Mutating a nanobody against the iron transport protein FeoA

The target is FeoA, a small protein involved in bacterial ferrous iron uptake, here from the Terrabacteria group. The site combines a helical surface with neighbouring strands, and offers both hydrophobic and positively charged side chains.

Target sequence: MYLCDGTVGNSYKVKEIKLPINIEKRLEALGMTQGTPIEVLNSKGHGILIVKIRGTRFALGRNITKNILVG

Starting nanobody: EVQLLESGGGLVQPGGSLRLSCAASGFTFSQYDMSWVRQAPGKGPEWVSGILFDGSIMMYADSVKGRFTISRDNSKNTLYLQMNSLRAEDTAVYYCAKIKVSGGRLYPDYRGQGTLVTVSS

Co-folded model of the target and the binder:
Amino acid sequence: MYLCDGTVGNSYKVKEIKLPINIEKRLEALGMTQGTPIEVLNSKGHGILIVKIRGTRFALGRNITKNILVG
Amino acid sequence: EVQLLESGGGLVQPGGSLRLSCAASGFTFSQYDMSWVRQAPGKGPEWVSGILFDGSIMMYADSVKGRFTISRDNSKNTLYLQMNSLRAEDTAVYYCAKIKVSGGRLYPDYRGQGTLVTVSS
């Protein structure tokens, strides 16, 4: 499943990042690597999802979350 | 020459709002991730928020969750921080920082002079 379909209150593990390499490398530097837990904290309007990864909060648009495969 | 010029600081009562701006020049703004760092009197620097070069991902420290919003306008070479529900503990000099990616890590390579935010009743 993709992160954009994740539900508030659940945690998911990263399986694959299907984004341009320059974005993928930044996400990896910020701790989003294969097997890393992503906690979905909130859903804001306009497709924005608030997640927590390694103690840092991220605001991710649907253009990002639709391309992150999770399990 | 890289220049980062912060503005918008001032004195505000608790619960108030301020909007900080950072005017960037001397580099291709749209190619660099940016961040805000603050330093309270007598304390070390504290990372506050970050935003990727294209604005696609925004990041926040737990200390400012739900109260601060980072944004950028690449057509105006300007970084913003909207600060709402300000508290006394938000009192600090706020710095705009240019971030570079090297060796698979993100780290600051330049910061401006800062703008003072004072939250006091």

All structures and outcomes here are model predictions, not experimental results. Numbering is sequential along each chain rather than by an antibody scheme. Each round mutates the baseline, the best nanobody so far, which changes only when a variant beats it.

Round 1. In the binder's CDR2, Phe53 touches target Ile23 and Arg26, and Met59 touches target Leu30 and Phe58. Will FeoA be bound less tightly after Phe53Trp/Met59Tyr?

Result: Yes, far less tightly, by prediction, and no reliable complex emerges. Either larger side chain could crowd the site.

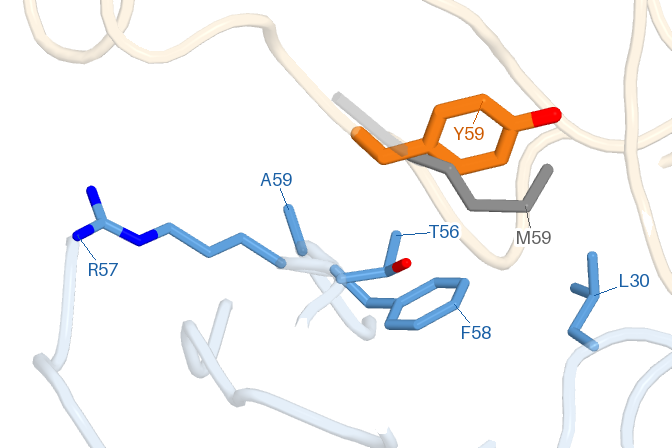
Met59Tyr near target Leu30, Thr56 and Phe58, with the old side chain gray, the new one orange and target residues blue. The close-ups each come from a single predicted structure, whose polar contacts are dashed; only those that persist from model to model count as bonds in the text.

Round 2. Binder Ile57 sits among target Leu27, Phe58, Leu60 and Ile64, while Leu106 in CDR3 meets target Leu30. Is the Ile57Pro/Leu106Asp variant a poorer binder than the baseline?

Result: Yes, it is predicted to be far poorer and cannot be placed with confidence. Proline may distort CDR2, and aspartate would put a charge against a hydrophobic residue.

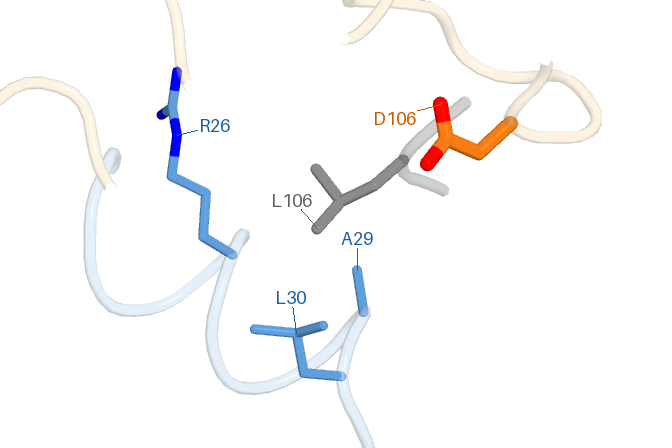
Leu106Asp overlaid on the baseline pose, near target Arg26, Ala29 and Leu30.

Round 3. What is the expected binding outcome of Ile57Leu alone, in that same hydrophobic patch of the target?

Result: Probably greatly diminished binding, with no dependable pose. Leucine matches isoleucine in size and greasiness, so the position of its branch likely matters.

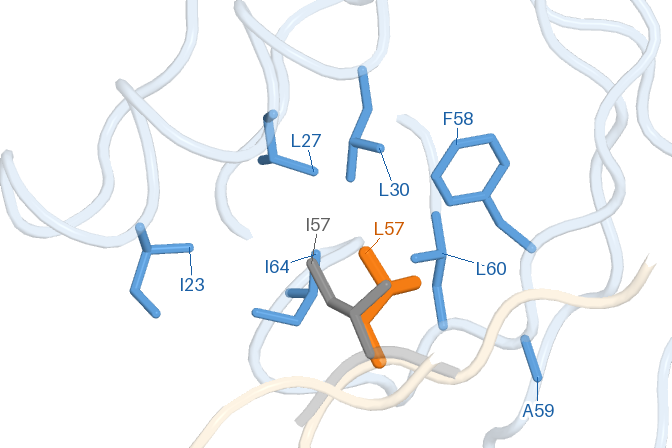
Ile57Leu overlaid on the baseline pose, near target Leu27, Phe58, Leu60 and Ile64.

Round 4. Ile57Val shortens the side chain in that patch by one carbon. Could it cost the binder some of its grip?

Result: No, the modelled grip tightens, and Val57 enters the baseline. It still reaches target Leu27, Phe58, Leu60 and Ile64. Valine keeps the branch at the beta carbon, next to the backbone, and may fit a tight space more comfortably.

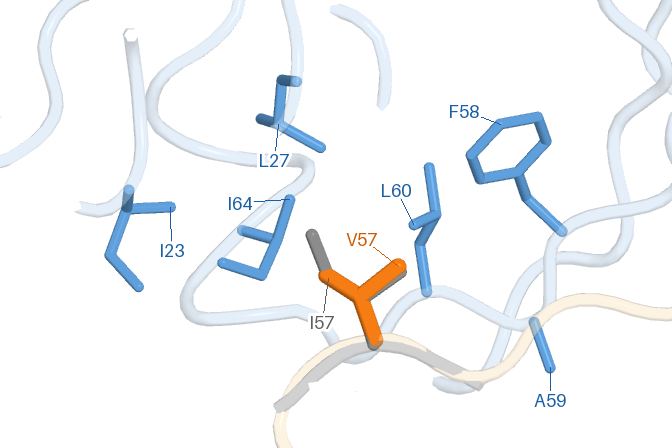
Ile57Val among target Leu27, Phe58, Leu60 and Ile64.

Round 5. Binder Val57 occupies the patch, and Met59 lies against target Leu30 and Phe58. After Val57Ile/Met59Tyr, is FeoA bound more or less avidly?

Result: Far less avidly, the prediction suggests, with no convincing complex. This variant is simply the starting design plus Tyr59, which points to the rigid ring as a poor substitute for flexible methionine.

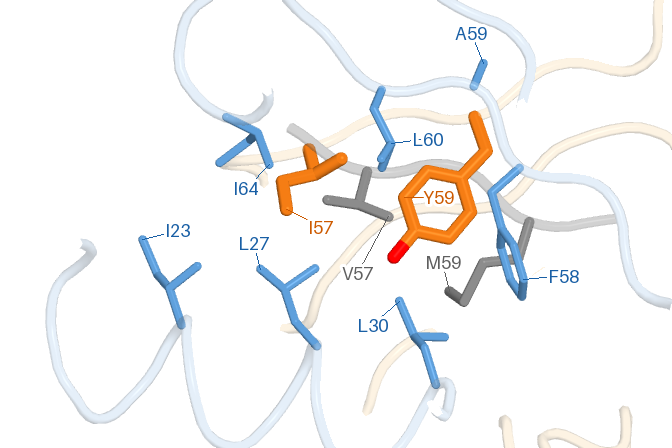
Val57Ile/Met59Tyr beside target Leu27, Leu30 and Phe58.

Round 6. Pro108 in CDR3 has no steady contact with FeoA. Will the target be bound less tightly after Pro108Ala?

Result: Yes, predicted binding is much weaker and the pose uncertain. Contacts do not explain this, though proline may hold the loop in shape.

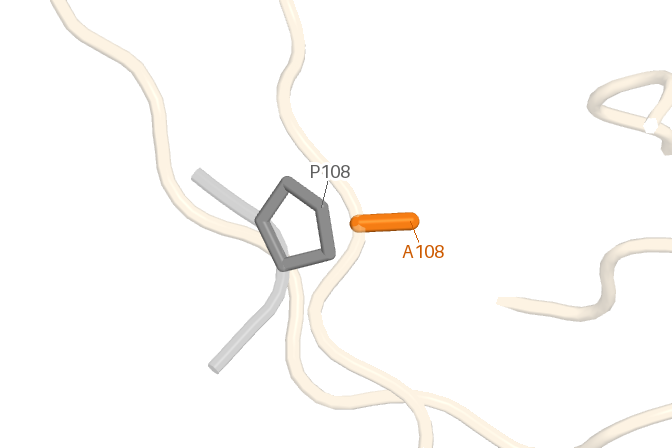
Pro108Ala overlaid on the baseline pose, with no target residue close enough to draw.

Round 7. Binder Met59 touches target Leu30 and Phe58, whereas Ser102 in CDR3 has no lasting partner. Is Met59Tyr/Ser102Asp a poorer binder than the baseline?

Result: Yes, a far poorer one in the model, without a trustworthy placement. Tyr59 is again a suspect, but the aspartate's share is unknown.

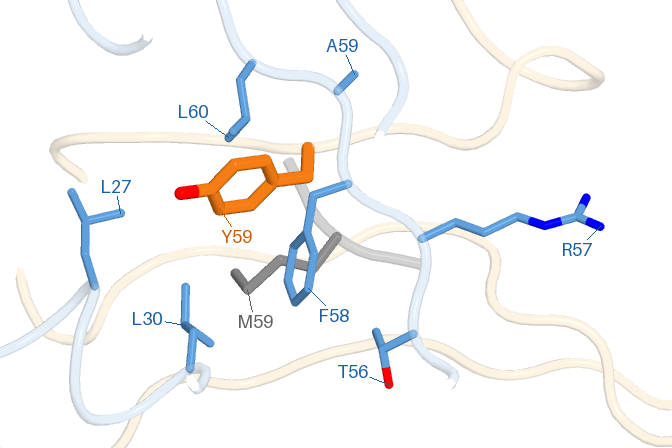
Met59Tyr beside target Leu30, Thr56 and Phe58.

Round 8. Binder Ser56 rests against target Ile64. What is the expected binding outcome of Ser56Val?

Result: Probably sharply diminished binding, with no clear pose. Despite the hydrophobic neighbour, a branched side chain may not suit the space or backbone shape here.

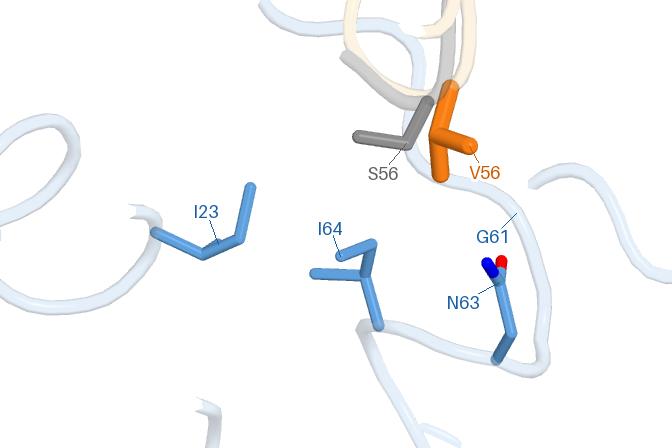
Ser56Val overlaid on the baseline pose, near target Asn63 and Ile64.

Round 9. Binder Phe53 covers target Ile23 and Arg26, and binder Leu106 touches target Leu30. Could Phe53Glu/Leu106Tyr cost some grip?

Result: Yes, the computed grip loosens greatly, leaving the arrangement unresolved. Glutamate might pair with arginine but gives up the ring's packing surface, and tyrosine may be too bulky at 106.

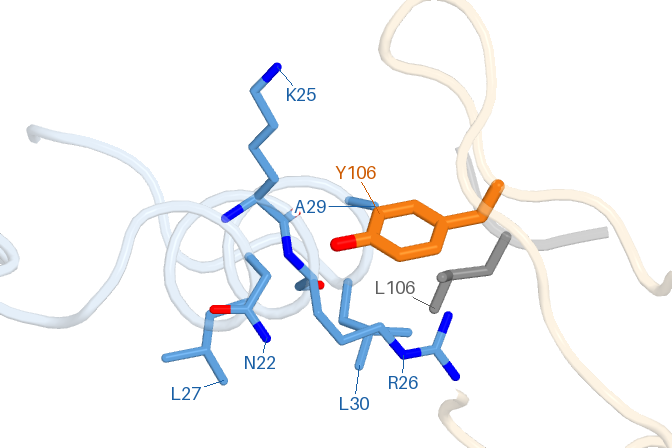
Leu106Tyr near target Arg26, Ala29 and Leu30.

Round 10. Leu52 in CDR2 and Val101 in CDR3 both lean on target Arg26. After Leu52Phe/Val101Leu, is FeoA bound more or less avidly?

Result: More avidly, by prediction, and both mutations join the baseline. Phe52 keeps target Arg26 and adds Ile23, Leu27 and Leu30, while Leu101 adds target Lys25. Binder Phe53, Met59 and Leu106 also gain target Asn22, Thr56 and Ala29, respectively. Fuller coverage of the helix is the likely reason, though neither mutation can be credited alone.

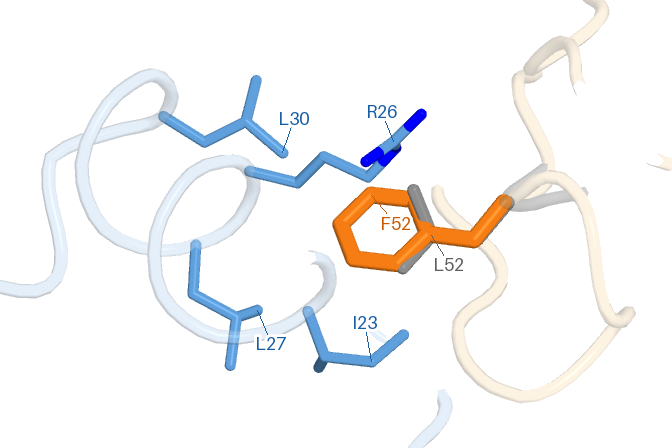
Leu52Phe against target Ile23, Arg26, Leu27 and Leu30.

Round 11. Asp33 in CDR1 forms a salt bridge with target Arg26, on the helix face that binder Phe52 covers. Will FeoA be bound less tightly after Asp33Glu/Phe52Gln?

Result: Yes, far less tightly in the model, which finds no reliable pose. The longer acid may misalign the salt bridge, and glutamine is probably too polar for that face.

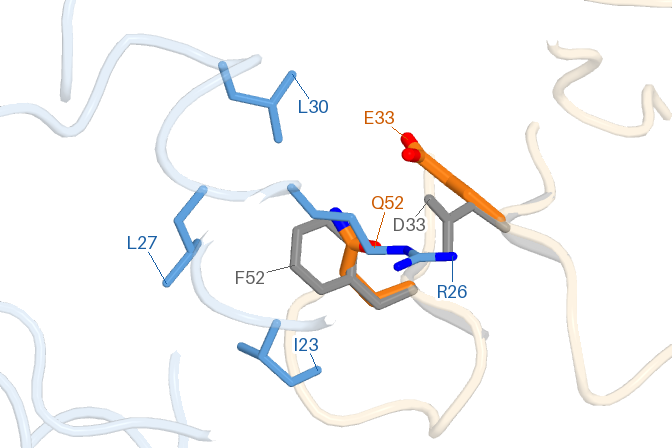
Asp33Glu/Phe52Gln overlaid on the baseline pose, near target Ile23, Arg26 and Leu30.

Round 12. Binder Phe53 touches target Asn22, Ile23 and Arg26, and binder Ser56 touches target Ile64. Is Phe53Tyr/Ser56Asn a poorer binder than the baseline?

Result: Yes, it is predicted to be poorer. Both new residues keep the same partners, so the contacts leave the loss unexplained.

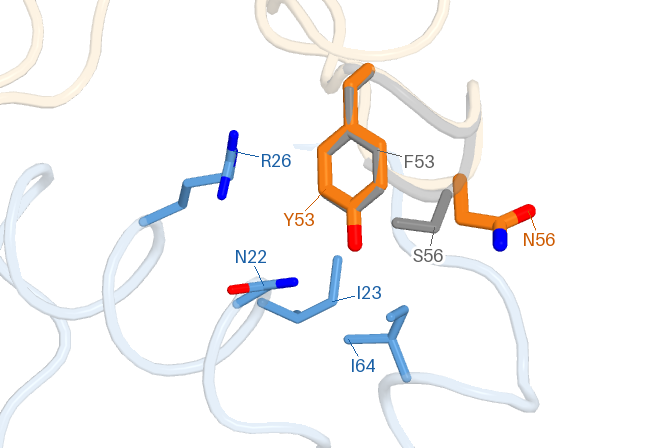
Phe53Tyr/Ser56Asn beside target Asn22, Ile23, Arg26 and Ile64.

Round 13. Binder Phe52 lies on the target helix, and Met59 spans target Leu30, Thr56 and Phe58. What is the expected binding outcome of Phe52Asn/Met59Ile?

Result: Probably much diminished binding, with no credible complex. Small, polar asparagine is unlikely to replace the ring's packing, and isoleucine may lack methionine's reach.

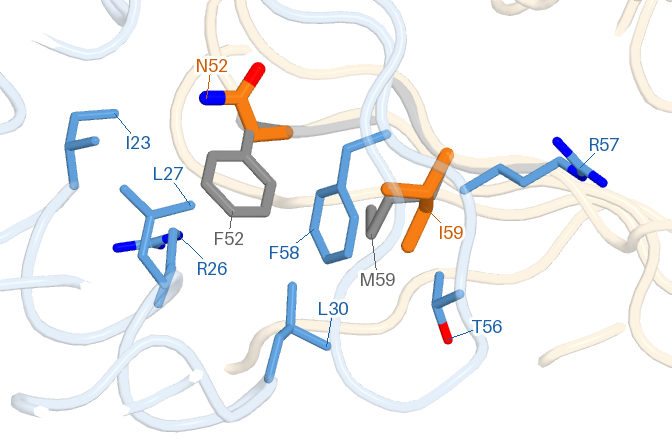
Phe52Asn/Met59Ile overlaid on the baseline pose, near target Arg26, Leu30 and Phe58.

Round 14. Binder Phe52 contacts target Ile23, Arg26, Leu27 and Leu30. Could Phe52Glu alone cost some grip?

Result: Yes, the predicted grip loosens severely, and the binder's position becomes uncertain. Any attraction to the arginine seems outweighed by losing the ring and placing a charge among hydrophobic residues.

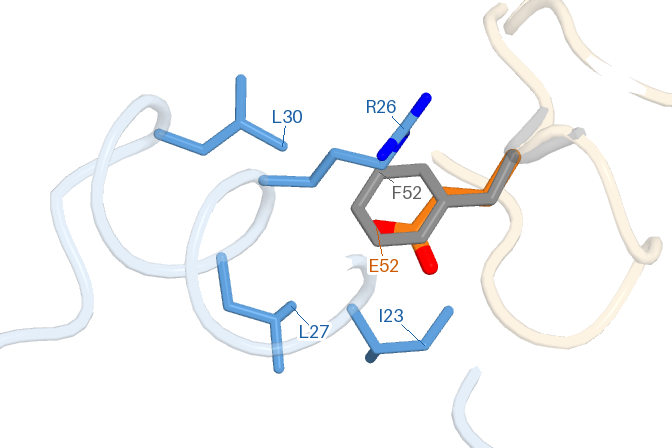
Phe52Glu overlaid on the baseline pose, near target Ile23, Arg26, Leu27 and Leu30.

Round 15. In the present baseline, Val57 touches target Phe58, Leu60 and Ile64, and Met59 touches target Leu30, Thr56 and Phe58. After Val57Ile/Met59Tyr, is FeoA bound more or less avidly?

Result: Less avidly, the model suggests. Ile57 trades target Phe58 for Leu27, Tyr59 keeps methionine's partners, and binder Phe53 loses target Asn22. The penalty is milder than in round 5, perhaps because Phe52 and Leu101 together steady the complex.

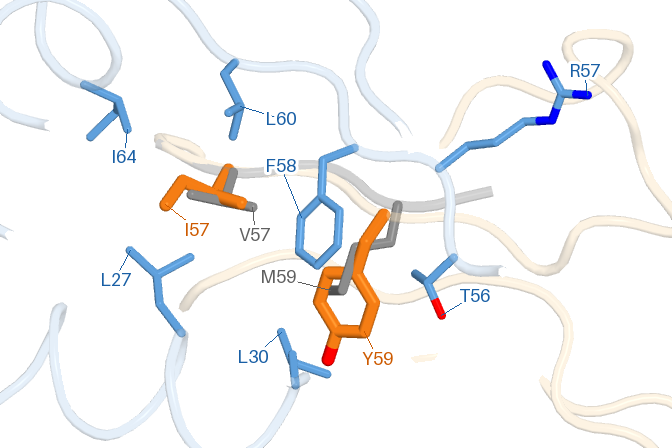
Val57Ile/Met59Tyr among target Leu27, Leu30, Phe58 and Ile64.

Round 16. Binder Met59 has those same partners, and Leu101 rests on target Lys25 and Arg26. Will FeoA be bound less tightly after Met59Tyr/Leu101Tyr?

Result: Yes, less tightly, by prediction. Tyr59 retains the contacts, while Tyr101 hydrogen-bonds to target Arg26 but leaves Lys25. Binder Phe53 and Lys65 stop packing against target Asn22 and Arg57, respectively. The new bond apparently cannot offset the other changes.

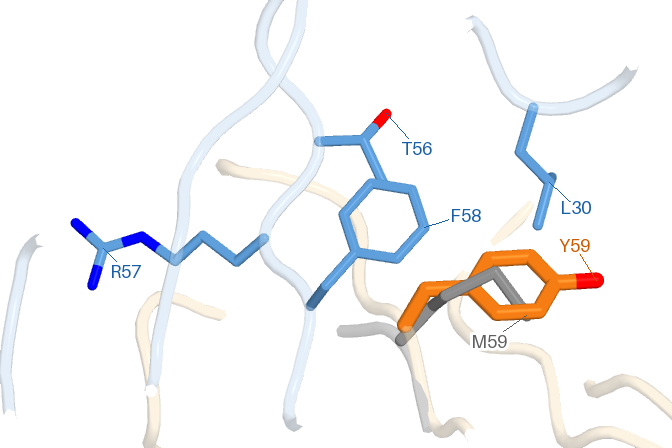
Met59Tyr beside target Leu30, Thr56, Arg57 and Phe58.

Round 17. Binder Met58 shares a backbone hydrogen bond with target Ala59, and binder Leu101 meets target Lys25 and Arg26. Is Met58Leu/Leu101Phe a poorer binder than the baseline?

Result: No, it is predicted to be better, and both mutations are kept. Their contacts persist, although binder Leu106 loses target Ala29. The ring may lie well along the lysine and arginine chains, but the contacts show no clear cause, and either mutation could be responsible.

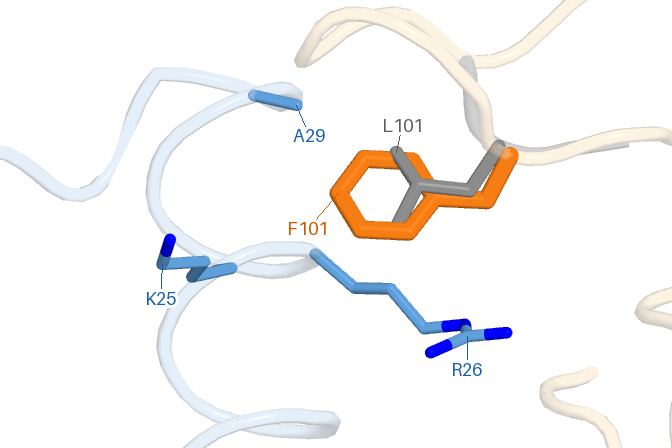
Leu101Phe near target Lys25, Arg26 and Ala29.

Round 18. Binder Phe52 covers the target helix, and Val57 sits among target Leu27, Phe58, Leu60 and Ile64. After Phe52Tyr/Val57Ala, is FeoA bound more or less avidly?

Result: Far less avidly, as computed, with no dependable pose. Tyrosine may bury an unpaired hydroxyl, and alanine may leave a cavity.

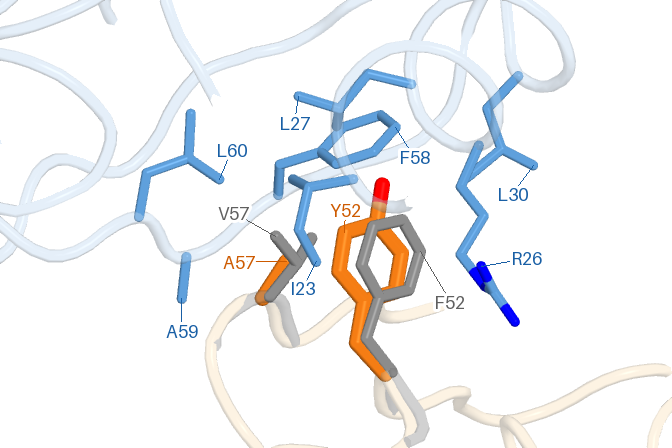
Phe52Tyr/Val57Ala overlaid on the baseline pose, near target Ile23, Leu27, Leu30 and Phe58.

The best design is the round 17 variant, which carries Leu52Phe/Ile57Val/Met58Leu/Val101Phe relative to the start. Its predicted binding is far better than the starting nanobody's, and its modelled interface is moderately confident.

Final sequence: EVQLLESGGGLVQPGGSLRLSCAASGFTFSQYDMSWVRQAPGKGPEWVSGIFFDGSVLMYADSVKGRFTISRDNSKNTLYLQMNSLRAEDTAVYYCAKIKFSGGRLYPDYRGQGTLVTVSS

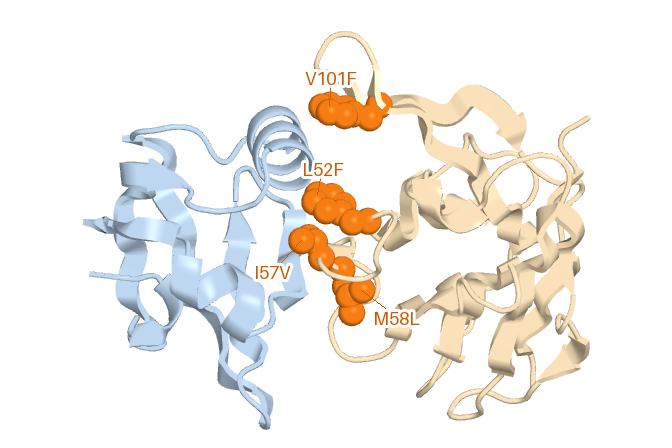
The final complex, with FeoA pale blue, the binder pale orange and side chains that differ from the start as orange spheres.

On the target helix, the predictions favor surrounding Arg26 with a salt bridge from binder Asp33 and phenylalanines at 52, 53 and 101, while binder Leu106 covers target Leu30. Between helix and strand, they favor small, beta-branched valine at binder position 57 and flexible methionine at 59. Along the strand, binder Leu58 and Tyr60 make backbone hydrogen bonds to target Ala59 and Arg57. Binder Trp47 meets target Thr56, and binder Asp62 pairs with target Lys52 and Arg57, though these framework positions are never varied.

The predictions disfavor glutamate at binder position 52, and every variant with a polar group there fares badly, although the others carry a second mutation. They also argue against leucine at 57, tyrosine at 59, valine at 56 and alanine in place of Pro108. Overall, they favor closely fitted hydrophobic side chains, whose shape appears to matter as much as their greasiness.